# A nanobody on the strands and helix of a ribosomal subunit interface protein

The surface covered by this nanobody consisted mainly of neighbouring β-strands and one side of a helix, on the ribosomal subunit interface protein of an unclassified Oleiphilus. All structures and changes in binding described here were computed, and none was checked by experiment.

Target sequence: MLYLNVNEKVLAYWERTIDLYYNIHLGSLVDDIESVNLFIDKQTSVQDTVYRCELDVIPANGQKISIALELENCGAAIEQIFAKARRSMLRRIRGINEPKTVAQTG

Starting nanobody: QVKLEESGGGLVQAGGSLRLSCAASGRTRLIYEMGWFRQTPGKERELVAAINPGNTDTHYADSVKGRFTISRDNAKSTVYLQMNSLKPEDTAVYYCAARTNRGSFDYWGPGTQVTVSS

This is the structural model for those sequences.
Amino acid sequence: MLYLNVNEKVLAYWERTIDLYYNIHLGSLVDDIESVNLFIDKQTSVQDTVYRCELDVIPANGQKISIALELENCGAAIEQIFAKARRSMLRRIRGINEPKTVAQTG
Amino acid sequence: QVKLEESGGGLVQAGGSLRLSCAASGRTRLIYEMGWFRQTPGKERELVAAINPGNTDTHYADSVKGRFTISRDNAKSTVYLQMNSLKPEDTAVYYCAARTNRGSFDYWGPGTQVTVSS
Repeated sequence: MLYLNVNEKVLAYWERTIDLYYNIHLGSLVDDIESVNLFIDKQTSVQDTVYRCELDVIPANGQKISIALELENCGAAIEQIFAKARRSMLRRIRGINEPKTVAQTG
Repeated sequence: QVKLEESGGGLVQAGGSLRLSCAASGRTRLIYEMGWFRQTPGKERELVAAINPGNTDTHYADSVKGRFTISRDNAKSTVYLQMNSLKPEDTAVYYCAARTNRGSFDYWGPGTQVTVSS
């Protein structure tokens, strides 16, 4: 299930686009995902406006995936954060137990 | 717009357990946080526990840490409070509450009485 913690103005303008990119990137993975939380904050500095997007994905099995990015273009930020989430989920779903590289202890 | 309804309250002996449930309806995808407040007569409501149902982040009042556990079932749009090792001072009306942003909790259930006898 997708949860949206987005201010009212961003939600009013972007809600359909959020749902579109959610479905494009994660729609085929819904059985592998317990929940998704999207946070969008519009950050205004002296000269620039940026959108900080945070996405938490709770897989049906495994640890939470947390992704964050900032872009001046809100639509691009939404698309890119869902695309990153898809790549991360595909790595998890493959369940490929690559041999762990032994960590060097010093 | 979110509507909340609590269940699971009642009378229990000290040291016992209860599980409260809060079912949410309406635009539940906009919930930032859901949780439980409690109130005794003549006092202000105090936060007991809260959870973000989307990312499972939780927090608890110090007085209930280790004894109470908040959890969620997103398929049912329901949040649970498992209350263990109950004490008489836990006696209160417990209210489910929700907020859709990081401001004040704006949505409240009607409340459910929890009474812990010694």

Residues are numbered sequentially along each chain, without an antibody numbering scheme. Each round made swaps in the nanobody and compared the variant with the baseline, the best design up to that point.

## Contacts across the binding loops

Round 1 combined R29I+N55H and, put simply, was predicted to bind far less tightly. In CDR1, R29 had lain against target L4, sharing a backbone hydrogen bond with it, and formed a salt bridge with target D19. In CDR2, N55 had hydrogen-bonded to target D56 and K64. The variant had no reliable modelled position, and neither swap could be blamed alone.

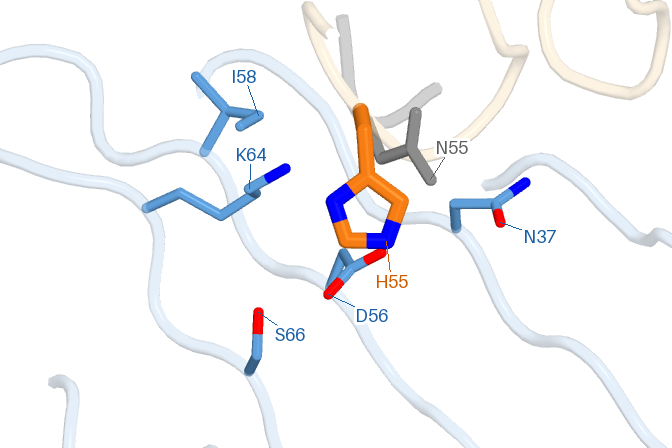
N55H overlaid on the earlier pose near target N37, D56, I58 and K64, with the old side chain gray, the new one orange and target residues blue. Throughout, dashed lines are the polar contacts of just the one model drawn; the text counts only contacts that most of the models share.

In round 2, the predicted affinity of G103S+F105Y came out about even with the baseline. Neither CDR3 position held a steady contact before or after. Binder N101 gained a hydrogen bond to the backbone of target V6, without evident benefit.

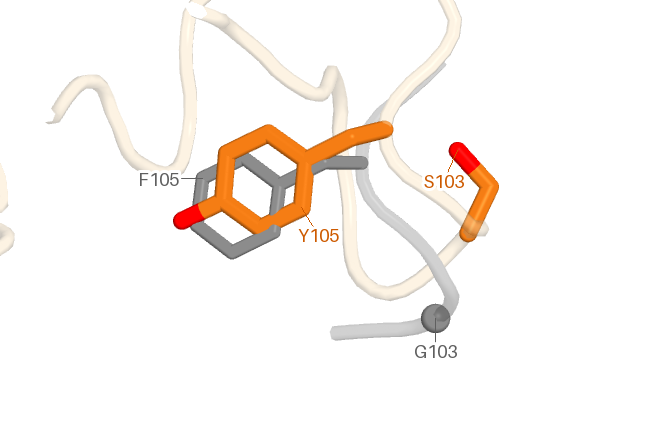
G103S+F105Y, with no target residue near enough to draw.

Round 3 tried T56R, and the word for its predicted effect was neutral. This CDR2 position exchanged packing on target I58 for packing and a salt bridge with target E34. Binder L30 gained contact with target L4, but binder N55 lost its bonds to target D56 and K64, so gains and losses may have cancelled.

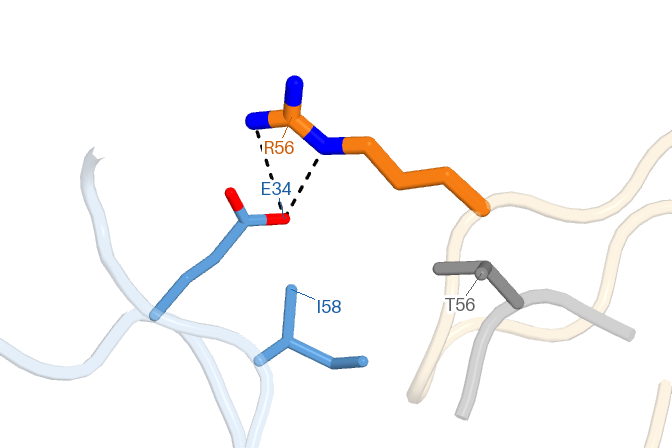
T56R beside target E34 and I58.

## The helix and the first strand

Round 4, R29H+L30D+P53Y, made the modelled nanobody hold on much more weakly. Besides replacing R29, it put a charge where L30 had rested on target L11, and a large ring where CDR2's P53 had rested on target Y3. No dependable complex emerged, and any of the three swaps could have contributed.

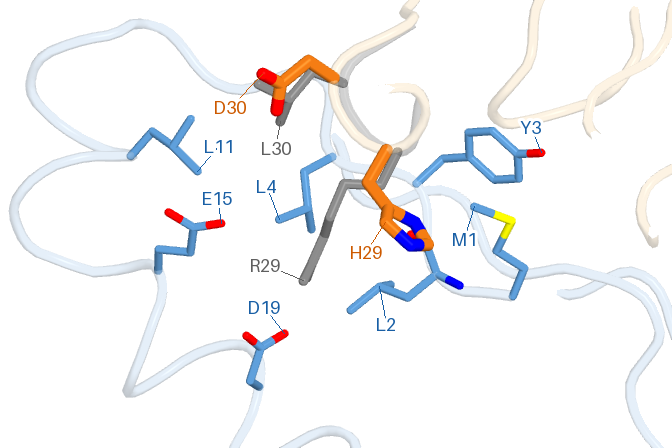
R29H+L30D overlaid on the earlier pose near target L4, L11, E15 and D19.

With R27D in round 5, computed affinity fell far behind the baseline. R27 in CDR1 had formed a salt bridge with E15 on the target helix. The variant could not be placed confidently, plausibly because aspartate turned that attraction into repulsion.

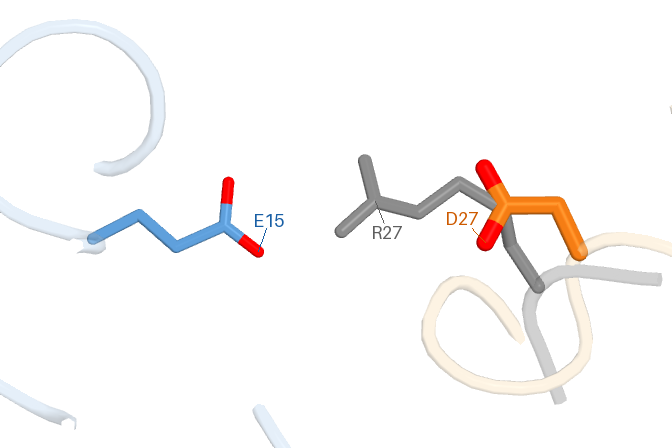
R27D overlaid on the earlier pose beside target E15.

The predicted verdict on round 6, P53F, was much worse. The proline's packing against target Y3 gave way to an uncertain binding arrangement. Proline is compact and restricts the backbone, so phenylalanine may have crowded the site or altered the loop's shape.

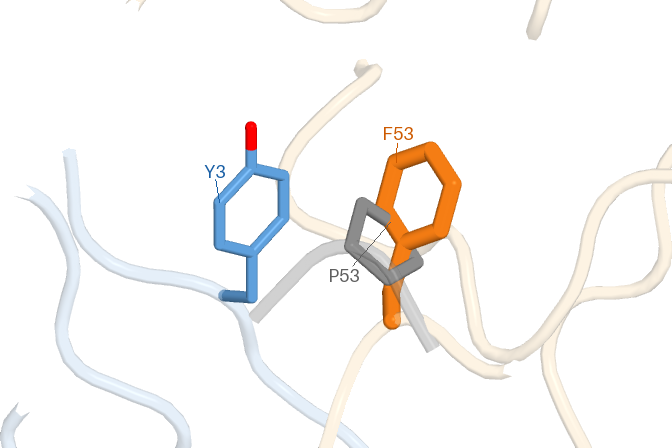
P53F beside target Y3.

Round 7 introduced R27Y+R29F, which was expected to loosen binding greatly. The arginines had paired with target E15 and D19, and without them no convincing complex was found. Aromatic rings supply bulk but no positive charge, which probably suited this acidic helix poorly.

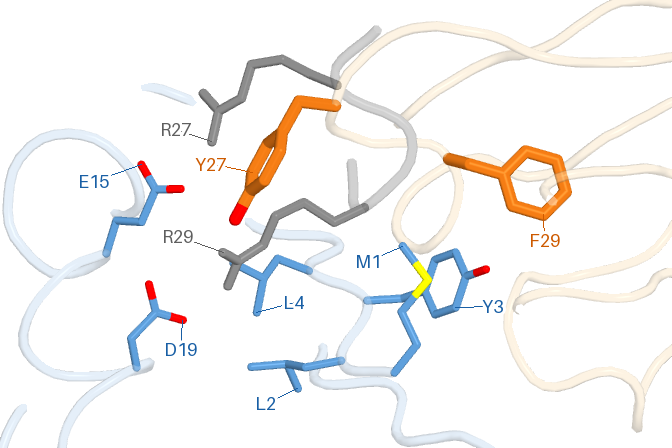
R27Y+R29F overlaid on the earlier pose near target L4, E15 and D19.

## The face of the sheet

In round 8, R102K came out ahead in predicted affinity and became the baseline. This CDR3 residue packed on target F39 as either arginine or lysine. Both offer a long aliphatic stem and a positive tip, and the contacts did not explain the gain.

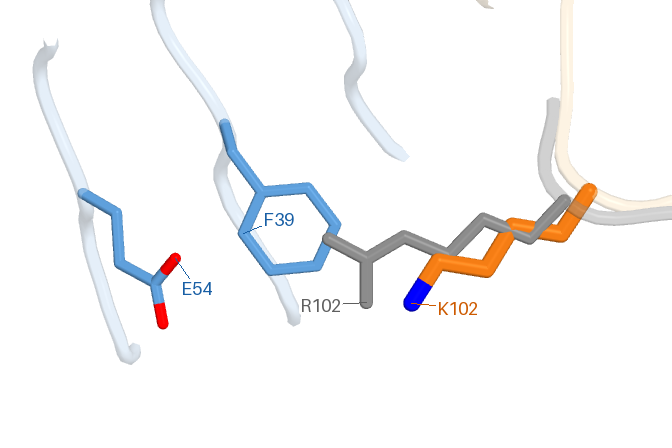
R102K near target F39 and E54.

Round 9, N55Y+T56R, was better by prediction, and both swaps were carried forward. Y55 kept a hydrogen bond to target D56 while spreading over target N37, F39, D56, I58 and K64. R56 formed a salt bridge with target E34. Binder Y32 moved from target N5 to F39, and binder G54 gained a backbone hydrogen bond to target N37. Binder I31 lost its hydrogen bond to target N5, and binder D57 its salt bridge with target K64. Because T56R alone had been neutral earlier, the gain probably reflected the tyrosine's broad packing or the pair acting together.

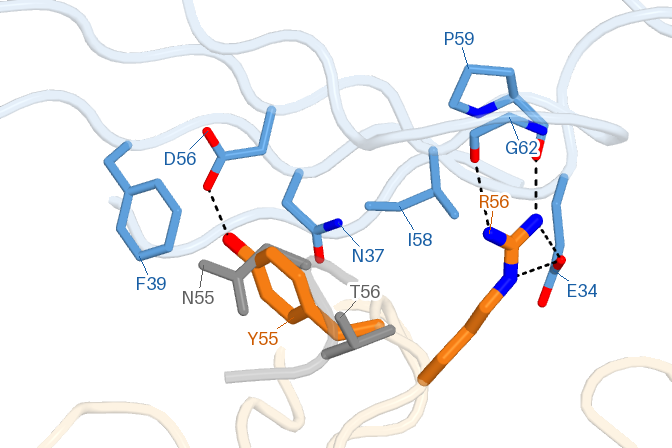
N55Y+T56R among target E34, N37, F39, D56 and I58.

Round 10 tested Y55S+R56S+T100V, and the modelled grip became far weaker. The short serines only grazed the sheet, giving up the tyrosine's packing and the salt bridge to target E34. In CDR3, position 100 lost its faint contact with target N5, and the new contacts of binder Y32 and G54 also disappeared. Lost coverage of the sheet was a likely cause, although no swap was isolated.

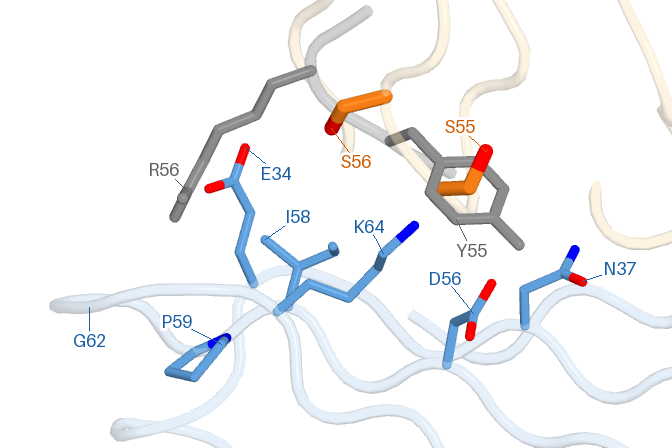
Y55S+R56S near target E34, N37, D56, I58 and K64.

The computed affinity of P53R+G54Y, in round 11, trailed the baseline by a wide margin. P53 had packed on target Y3, while the backbone of G54 had hydrogen-bonded to target S35 and N37. No trustworthy complex formed, suggesting that this close approach left little room for large side chains.

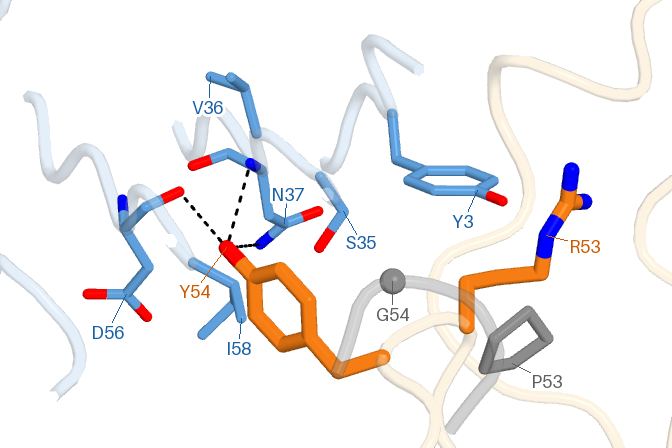
P53R+G54Y near target Y3, S35 and N37.

Round 12, G54N+T100Y, was likewise predicted to be much worse. It replaced the same glycine and enlarged a residue that had only brushed target N5, leaving the nanobody's placement uncertain. The result fitted a preference for glycine at position 54, but the new tyrosine could also have been responsible.

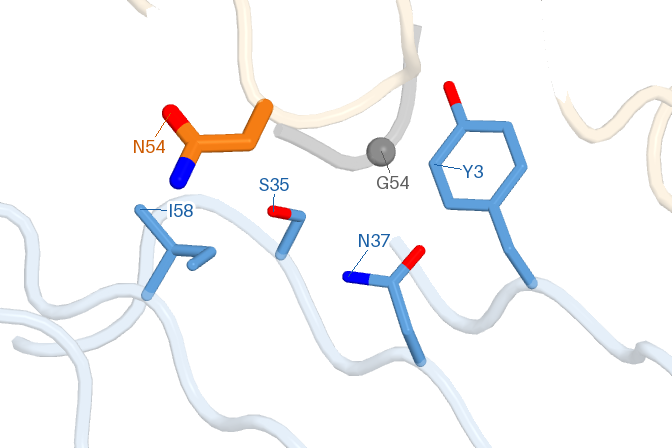
G54N overlaid on the earlier pose near target Y3, S35, N37 and I58.

## CDR3 and the neighbouring loops

In round 13, F105Y left predicted binding essentially as before. Neither ring made steady contact with the target, so the added hydroxyl apparently had no partner there.

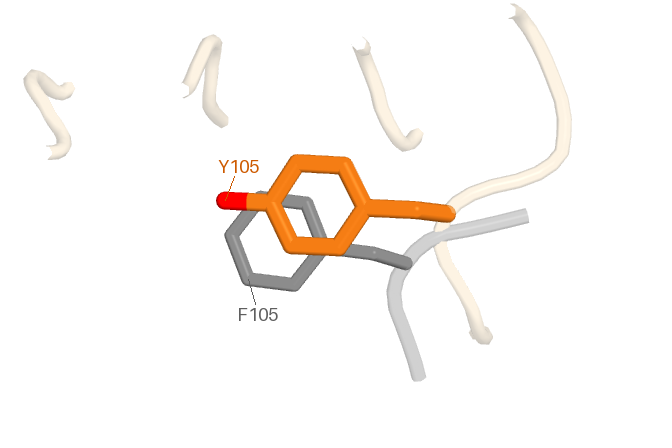
F105Y, with no target residue within drawing range.

Round 14 combined R27K+Y55S+T100V, and its expected affinity came out far behind. Lysine kept the charge at position 27 but did not sustain the salt bridge to target E15. S55 packed only on target D56, V100 had no steady contact, and binder Y32 shifted from target F39 back to N5. New contacts from binder R29 to target E15 and binder N101 to target V6 evidently did not compensate.

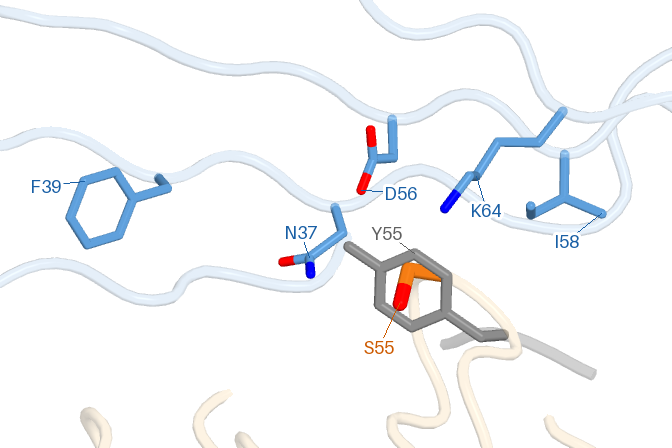
Y55S near target N37, F39, D56, I58 and K64.

For G103S+F105Y+D106A in round 15, the prediction was better, and all three swaps entered the baseline. None of these positions touched the target steadily before or after, and binder L30 lost its packing on target L11, so the contacts offered no explanation. The first two swaps had been neutral on an earlier baseline, which pointed tentatively to D106A. Removing a negative charge might have helped near an acidic surface, but that swap was never tested alone.

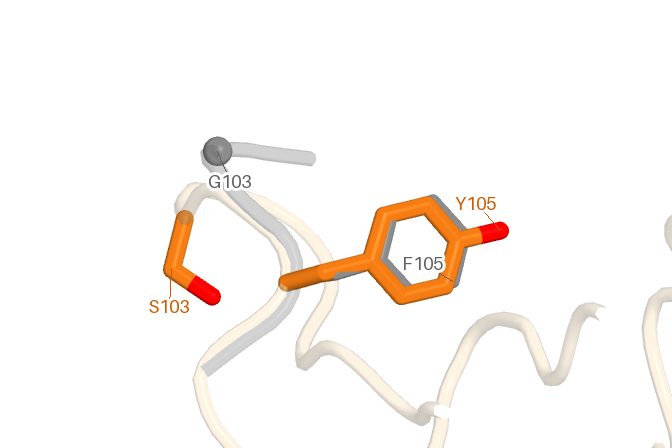
G103S+F105Y, with the old binder overlaid on the new pose and no target residue close enough to draw.

Round 16 restored three starting residues through Y55N+R56T+Y105F, and the nanobody was predicted to bind less tightly. N55 hydrogen-bonded to target D56 and K64 but covered less of the sheet. In this baseline, R56 had paired with target E34, packed on I58 and hydrogen-bonded to the backbone of P59 and G62, whereas threonine only skimmed I58. Position 105 still made no steady contact. Several starting CDR1 contacts returned, apparently too little to offset the CDR2 losses.

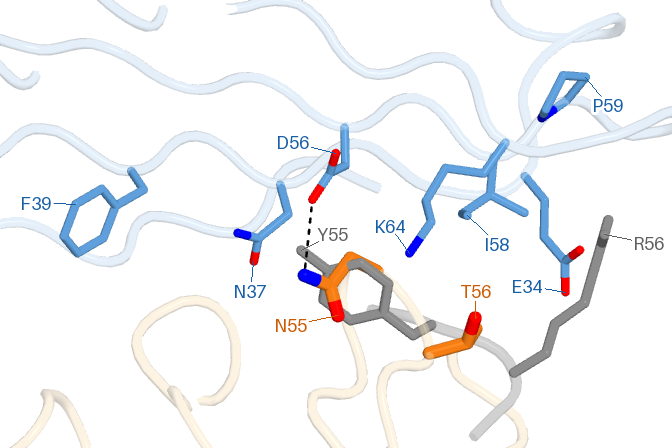
Y55N+R56T near target E34, N37, F39, D56 and I58.

## The interface as a whole

The best design came from round 15 and carried N55Y+T56R+R102K+G103S+F105Y+D106A. Its modelled interface was confident, and its predicted binding was far better than that of the starting nanobody.

Final nanobody: QVKLEESGGGLVQAGGSLRLSCAASGRTRLIYEMGWFRQTPGKERELVAAINPGYRDTHYADSVKGRFTISRDNAKSTVYLQMNSLKPEDTAVYYCAARTNKSSYAYWGPGTQVTVSS

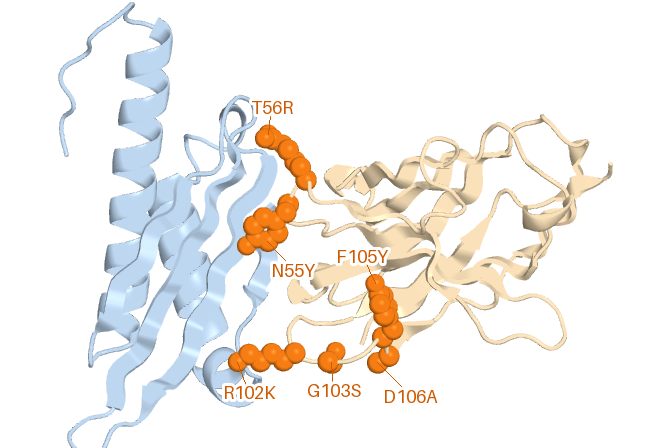
The final complex, with the target pale blue, the binder pale orange and side chains that differ from the start as orange spheres.

The predictions favored arginines at binder positions 27 and 29, facing target E15 and D19. They favored a compact P53 against target Y3, followed by G54 with its backbone close to target S35 and N37. On the sheet, they preferred a broad, hydrogen-bonding tyrosine at binder position 55, paired with an arginine at 56 that reached target E34. Framework residues R72 and N74, never varied, added bonds to target E34 and Y3. In CDR3, K102 and the group S103, Y105 and A106 were favored for reasons the contacts left unclear.

The clearest things to avoid were a negative charge at binder position 27 and a bulky ring at 53. Variants that replaced R29 or G54, or put serine at 55, were also predicted to bind much more weakly, though always in combination with other swaps.